Substitutions in a minibinder against a glycerophosphodiester phosphodiesterase family protein

The surface covered by this binder consists mainly of two β-strands, with neighboring loops and helical patches, on a glycerophosphodiester phosphodiesterase family protein from Actinomycetes. The binder, a 65-residue miniprotein, pairs its third strand with one of these target strands and its fifth with the other.

The target sequence, possibly one domain of the protein, is: MSRRRTADDYEFFDAPFAAMAHRGGWDALVPARFENSLLAFEHAVNDLGYRYVETDVHATADGVLVALHDTRLDRVTDMHGAVAGLPWRVVRRARIGGSEPVPTMDEVFEALPNTRINIDIKESGAIGLFTIRGVGVV

The starting binder is: LPPLLWRVVVIIYDKDGNETIEEYEFPASEPFEFTVPVKDDTTKLVIRKYNPKGRLRQEIIINIH

Predicted starting complex, target first:
């Protein structure tokens, strides 16, 4: 007899291959307008059982890395403008899907422990330094 | 006694598929942060974070175009 094991029962690489949640994925509960939000990422991992997610990265004018597909805020947020031309203190006011903040990449990494995260750097591929952070408290 | 350590392995790929491997250790009792320089010919980074027991706990794959 076998039982369905939870993610907590597995070594990180013991599970069968799982589909990748593109921009955090979407379904009827968290639709595509929430792409690249923590709401979408957390729903994919916690409710739909994804262990792989994909996201996109751009840097603000002052060098904060954020999850966003387009170079501009206009399509998925209530704000206008190119991310690279705005400081983080402005970008953080934008709302994805009408309610969700644009996450920093630090926030994405902290929200998705025990997850494989695939990041595509599009037209901002000259990001010279990529900061990796963690919390060492166990 | 020696502190418990997180181990972070960074695999850096160039446009020809050559690998450079960097390894870092951090005390588990403290927050940590580090920066990996990205060269013009870097096409991919794979970052693996291992807990003090040696288990892989997070993998970050960065594709650079």
């Amino acid at each position: 007899m076998s039982r369905r094991r939870t993610a907590d029962d597995y070594e990180f690489f013991d599970a069968p291959f799982a589909a990748m949640a593109h921009r955090g994925g979407w379904d009827a509960l968290v639709p595509a307008r929430f792409e690249n939000s923590l709401l979408a990422f957390e729903h994919a991992v916690n409710d739909l059982g994804y262990r792989y997610v994909e996201t996109d990265v751009h840097a603000t004018a002052d060098g904060v890395l954020v999850a966003l597909h387009d170079t501009r805020l206009d399509r998925v947020t209530d704000m206008h403008g190119a991310v690279a031309g705005l400081p983080w203190r402005v970008v953080r006011r934008a709302r994805i899907g009408g309610s969700e903040p644009v996450p920093t990449m630090d926030e994405v990494f902290e929200a998705l422990p025990n997850t494989r995260i695939n990041i595509d750097i599009k037209e901002s591929g000259a990001i010279g330094l990529f900061t990796i952070r963690g919390v060492g408290v166990v | 006694l020696p502190p418990l350590l997180w181990r972070v392995v960074v695999i850096i790929y160039d446009k020809d598929g050559n690998e450079t491997i960097e390894e870092y250790e951090f005390p588990a009792s403290e927050p940590f942060e580090f920066t990996v320089p990205v060269k013009d010919d870097t096409t991919k980074l794979v970052i693996r974070k291992y807990n003090p027991k040696g288990r892989l706990r997070q993998e970050i794959i960065i594709n650079i175009h």

Nothing here is measured in a laboratory: every structure and every effect is a computed prediction. Each step places one or two substitutions in the template, meaning the best design so far, and compares the variant with it.

The first step combines F32Y and V36I, and the resulting complex is predicted to hold together more tightly than the starting one. Both positions lie in the binder's third strand and keep their backbone hydrogen bonds, to target Gly134 and Phe130 respectively. Where Phe32 rests only against Gly134, Tyr32 also covers target Arg133 and Val135. Binder Thr35 gains a hydrogen bond to target Thr131. This step cannot divide the credit, and both substitutions enter the template.

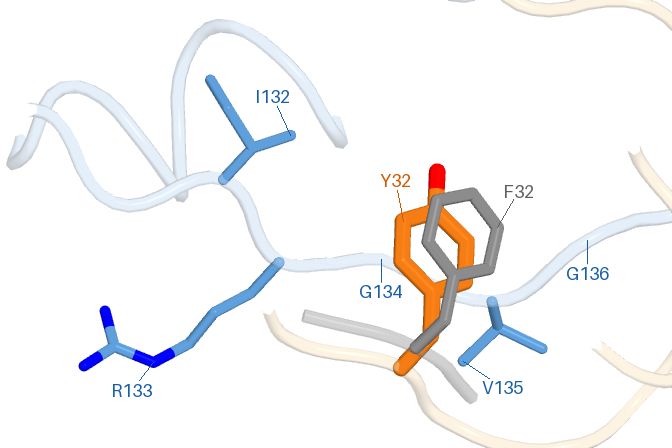
F32Y is shown with the old side chain in gray, the new one in orange and target residues Ile132 to Gly136 in blue. Only one of the repeated predictions is pictured each time, with dashes for its possible hydrogen bonds; the text follows the consensus of the predictions, so the two can differ.

With the template as the baseline, E59I lowers predicted affinity. Glu59, in the binder's fifth strand, forms a salt bridge with target Arg116. Isoleucine keeps the backbone pairing and touches target Phe12, Phe13 and Arg116, but this nonpolar contact apparently cannot replace the charge pair. Glu59 stays.

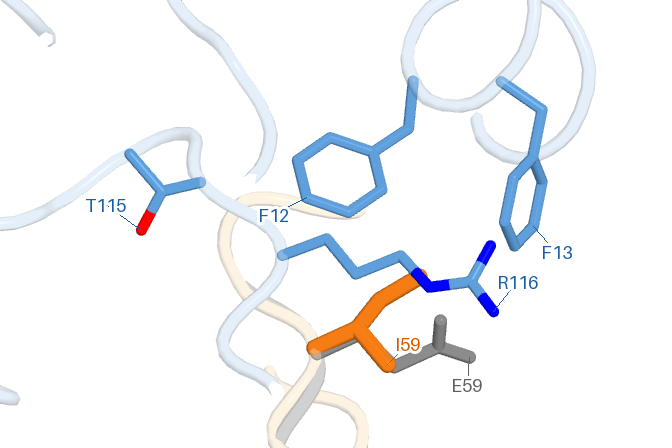
E59I is shown with target Phe12, Phe13, Thr115 and Arg116.

The binder bearing Y32F is expected to engage the target less tightly than the template does. Without the hydroxyl, the ring loses target Val135, as does binder Pro31, and the backbone bond from binder Ser29 to target Gly136 disappears. New contacts elsewhere do not appear to compensate. Because this reversal changes position 32 alone, it shows that tyrosine contributes in its own right, and Tyr32 is retained.

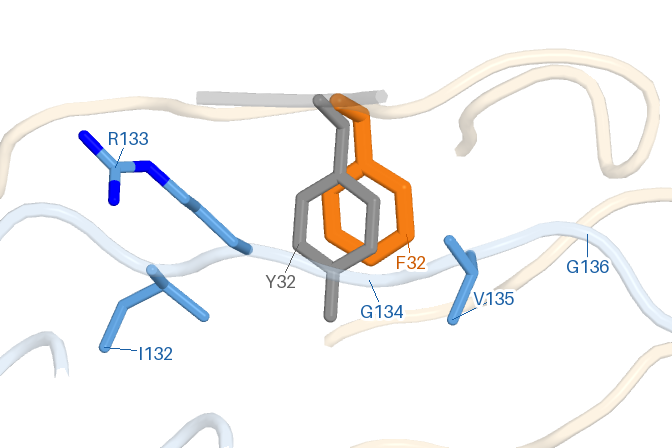
Y32F is shown beside target residues Ile132 to Gly136.

As a variant of the template, I60K with I61V is predicted to be a far weaker binder. In the template's fifth strand, Ile60 lies against target Phe109, while Ile61 touches target Arg116 and pairs with Ile117 and Ile119. The variant cannot be placed reliably on the target, so its contacts are unknown. A charge on a nonpolar patch is a plausible cause, though the shorter valine may also matter. Neither is kept.

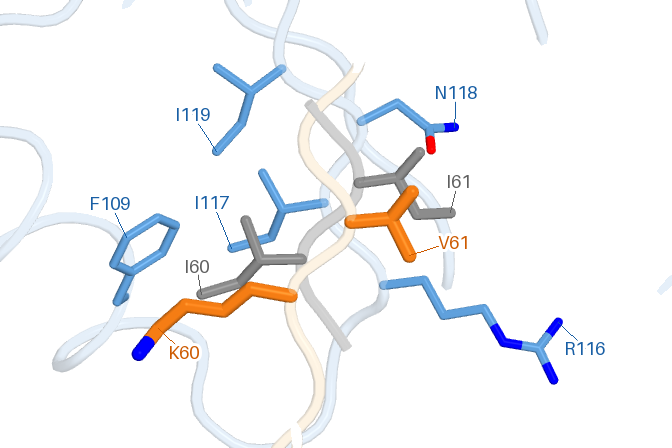
I60K and I61V are shown with target Phe109 and Arg116 to Ile119.

It seems from the prediction that I62V, when placed in the template, is favorable to binding. Valine at this fifth-strand position meets the same target residues as isoleucine: Ile119, Ile121 and Phe130. Binder Leu45 and Ile47 now reach Phe130 too, although binder Trp6 loses a hydrogen bond to target Val137. The smaller side chain may let its neighbors settle around the target's ring. Val62 joins the template.

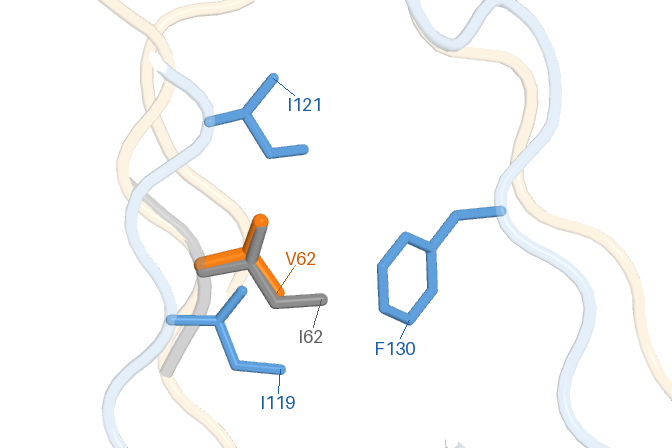
I62V is shown among target Ile119, Ile121 and Phe130.

The complex between the target and the variant with L56F and I60N is modelled as far less tight than the template's. Binder Leu56, in a loop, sits against target Phe12 and Phe13, and Ile60 against target Phe109. No trustworthy arrangement emerges for the variant. Position 60 again turns polar, but a bulkier residue at 56 could also be responsible. The template is unchanged.

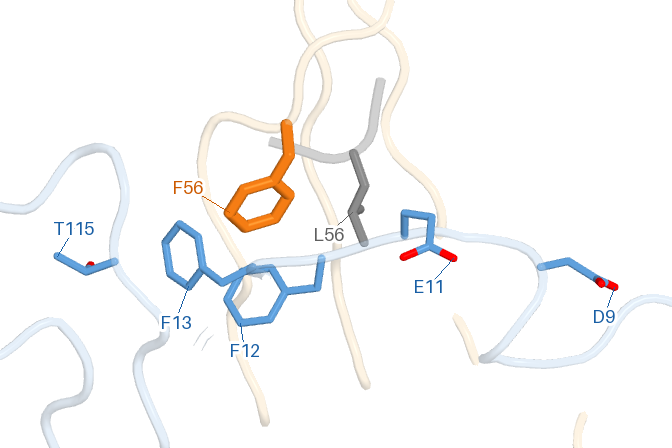
L56F is shown near target Asp9, Glu11, Phe12, Phe13 and Thr115.

Relative to the template, F34I with N51D raises computed affinity. In the third strand, Ile34 keeps the backbone bond and side-chain contact that phenylalanine makes with target Ile132. Binder position 51, in the fourth strand, has no lasting contact with the target before or after. The contacts therefore leave the gain unexplained. Both substitutions are carried forward.

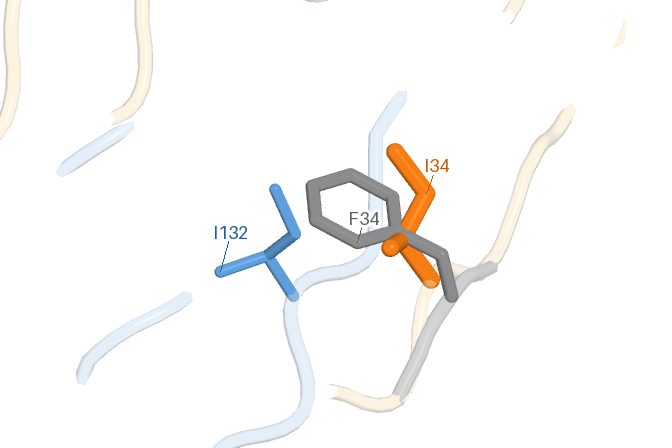
F34I is shown next to target Ile132.

The binder bearing R57Y and Q58M is predicted to engage the target less tightly than the template does. In the fifth strand, Arg57 hydrogen-bonds to target Asn114, and Gln58 to the backbone of target Phe109 and Leu112. Tyr57 touches target Pro113 and bonds to Asn114 only through its backbone, while Met58 preserves the packing but lacks glutamine's amide. The lost side-chain hydrogen bonds may explain the drop, and the pair is set aside.

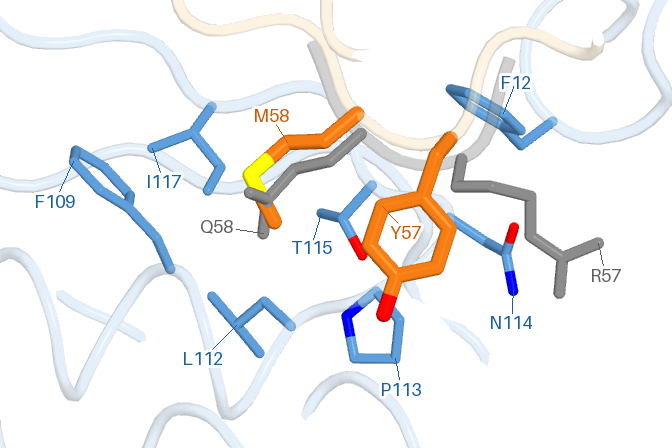
R57Y and Q58M are shown with target Phe109, Leu112, Pro113, Asn114 and Ile117.

With W6F and S29G, the template becomes a stronger binder in the prediction. Phe6, in the first strand, still lies against target Gly136 and Val137, without tryptophan's hydrogen bond. Gly29, in the third strand, keeps its backbone bond to Gly136. Binder Glu30 now bonds to Gly136 as well, Tyr32 extends over it, and binder Arg57 reaches Val137. A smaller ring and a more flexible backbone may together accommodate the target's tail better. Both are adopted.

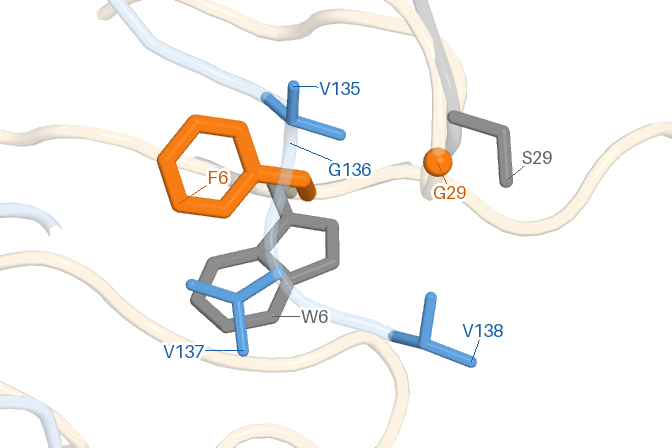
W6F and S29G are shown along target residues Val135 to Val138.

It seems that R48Q with I60Q is strongly unfavorable to modelled binding. In the fourth strand, Arg48 only grazes target Arg5, whereas Gln48 hydrogen-bonds to its backbone. Binder Gln60 still touches target Phe109 but loses Ile119. All three variants with a polar residue at 60 fare very badly, which suggests a need for a nonpolar side chain, although none isolates that position. Neither substitution is kept.

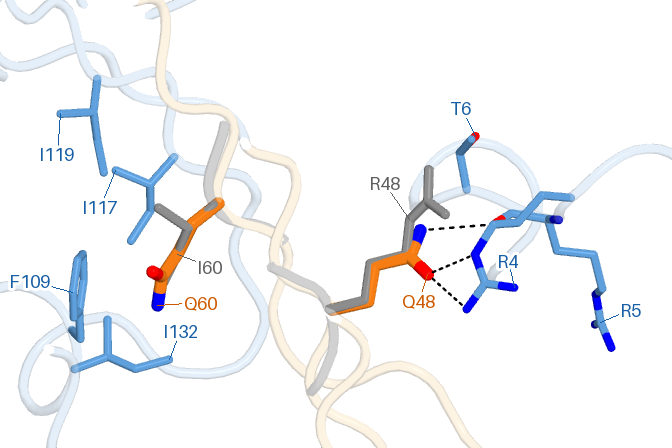
R48Q and I60Q are shown with target residues including Arg5, Phe109, Ile117 and Ile119.

The complex formed with E30D and Y32L is expected to be less tight than the template's. Binder Asp30 preserves the backbone bond to target Gly136, but Leu32 covers only target Ile132 to Gly134, giving up Val135 and Gly136. Like the phenylalanine result, this suggests that tyrosine's reach matters, though Asp30 may share the blame. The template stands.

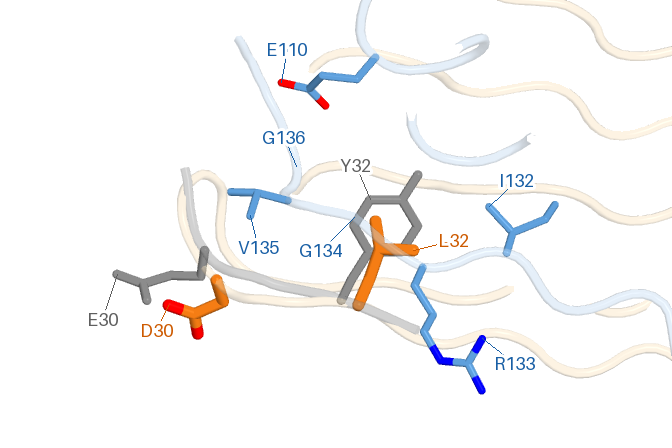
E30D and Y32L are shown with target Glu110 and Ile132 to Gly136.

Against the template, L45R with H65G lowers predicted affinity sharply. Leu45, in the fourth strand, touches target Phe130, and the binder's terminal His65 hydrogen-bonds to target Asp120 and leans on Lys122. The variant has no dependable bound structure. Either a charge beside Phe130 or removal of the histidine side chain could be costly, and both are dropped.

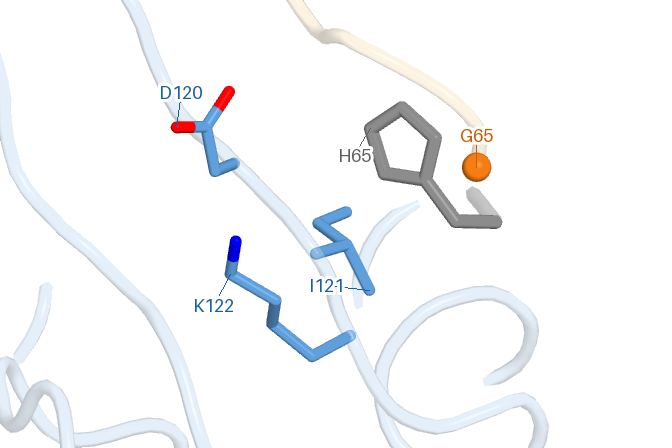
H65G is shown with target Asp120, Ile121 and Lys122.

The binder bearing I64Y is computed to engage the target about as tightly as the template does. Both side chains contact target Ile121 from the end of the fifth strand, where there is presumably room for a ring but little for it to gain. Ile64 remains.

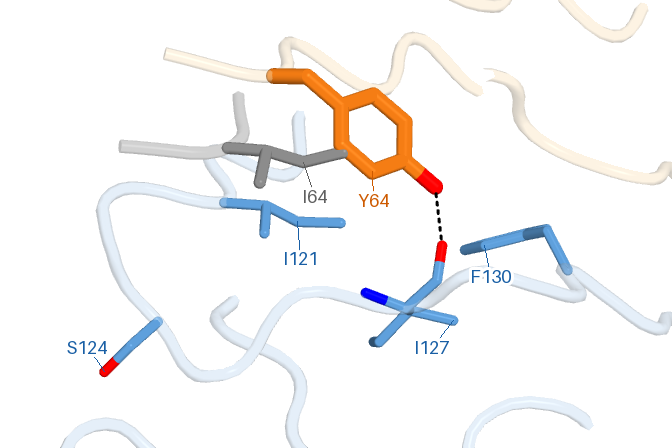
I64Y is shown near target Ile121, Ser124, Ile127 and Phe130.

As a variant of the template, L45Y is predicted to be a weaker binder. Tyrosine still meets target Phe130, and binder Val38 gains contact with target Leu129, so the contacts do not account for the loss. Leucine may simply suit this nonpolar spot better than a larger, more polar residue, which would also fit the arginine variant. Leu45 stays.

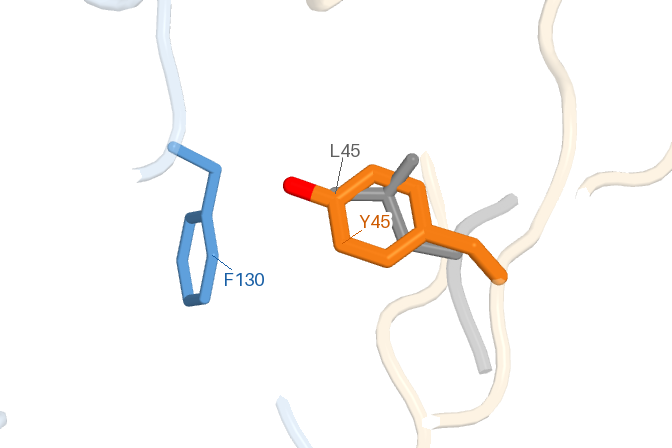
L45Y is shown beside target Phe130.

Placed together in the template, E33W and V62L appear unfavorable to predicted binding. In the third strand, Trp33 remains against target Arg133 but loses glutamate's salt bridge to it and the contact with target Thr131. Binder Leu62 touches the same residues as valine, while nearby Ile64 loses target Ile121. The missing charge pair, the added bulk at 62, or both could be responsible. Neither is retained.

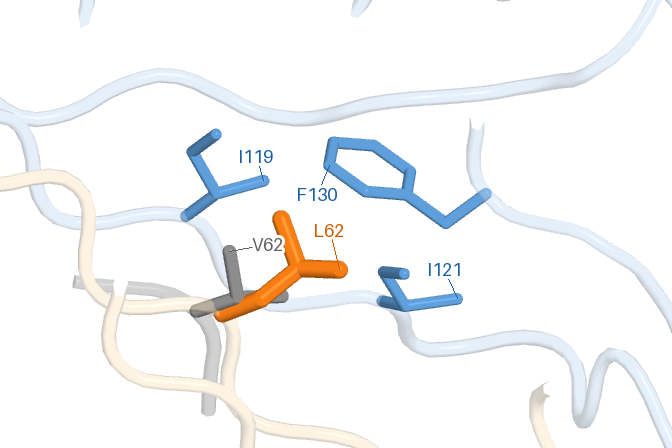
V62L is shown among target Ile119, Ile121 and Phe130.

The complex with I34V and P52S is modelled as about as tight as the template's. Binder Val34 keeps the backbone bond and packing with target Ile132, and Ser52, in a loop, touches target Val138 as proline does. The preserved contacts fit the neutral result, and the template keeps Ile34 and Pro52.

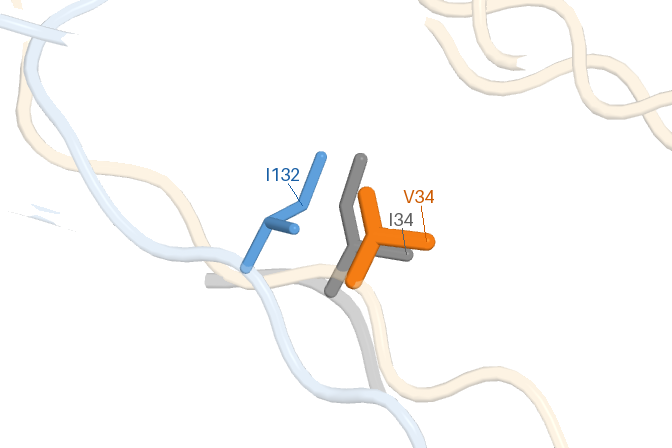
I34V is shown next to target Ile132.

With the template as the baseline, V62W with H65Y greatly lowers expected affinity. Trp62 keeps valine's partners and extends to the target's Val57, Leu65, Met105 and Phe109, while binder Ile47 loses target Phe130 and Tyr32 loses target Ile132. Binder Tyr65 keeps the hydrogen bond to target Asp120 but leaves Lys122. The large indole may wedge the surfaces apart despite its extra contacts, although its effect is not isolated. The pair is rejected.

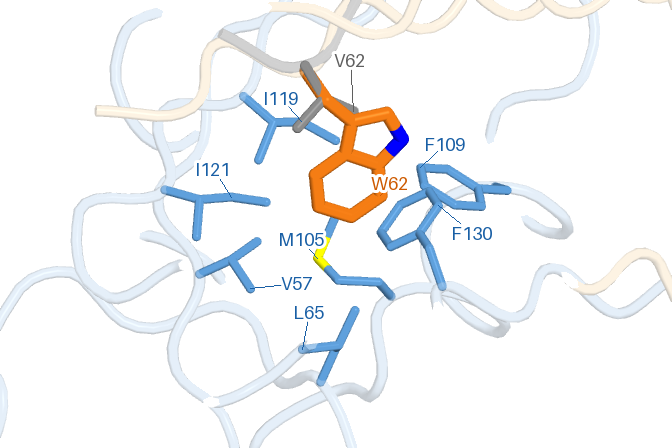
V62W is shown with target Val57, Leu65, Met105, Phe109, Ile119, Ile121 and Phe130.

The binder bearing I21V and E59D is predicted to engage the target about as tightly as the template does. Position 21, in the second strand, makes no persistent target contact with either residue. Binder Asp59 loses target Phe13 but keeps the salt bridge with Arg116. Read alongside E59I, this suggests that charge matters more than length here. The template is unchanged.

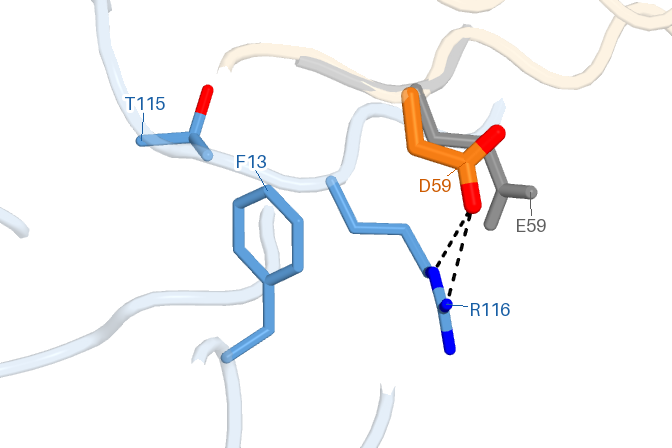
E59D is shown with target Phe13, Thr115 and Arg116.

The best design overall carries W6F, S29G, F32Y, F34I, V36I, N51D and I62V. It is predicted to bind far better than the starting design, and its interface is modelled with confidence.

Its sequence is: LPPLLFRVVVIIYDKDGNETIEEYEFPAGEPYEITIPVKDDTTKLVIRKYDPKGRLRQEIIVNIH

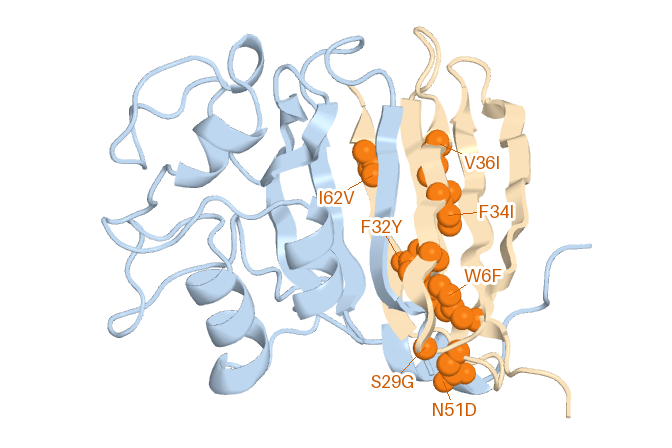
The whole final complex is shown with the target in pale blue, the binder in pale orange and the side chains that differ from the start as orange spheres.

For this target, the predictions favor a binder that pairs backbones along two stretches: its third strand and adjoining loop with target Gly128 to Gly136, and its fifth strand with target Asn114 to Ile121. The nonpolar patch formed by target Phe109, Ile119, Ile121 and Phe130 is best served by modest aliphatic side chains, namely binder Leu45, Ile47, Ile60 and Val62. Tyrosine is preferred at binder position 32, and Phe6 with Gly29 is favored as a pair beside the target's tail.

Around that core, the predictions favor an acidic residue at binder position 59, facing target Arg116. With less certainty, since they change only in pairs, they support keeping binder Glu33 opposite target Arg133 and the hydrogen-bonding side chains of binder Arg57, Gln58 and His65. Binder position 34 accepts isoleucine or valine, and 64 isoleucine or tyrosine. The changes to avoid are loss of the charge at 59, phenylalanine at 32 and a larger, more polar residue at 45, and, judging from paired substitutions, a polar residue at 60 or added bulk at 62.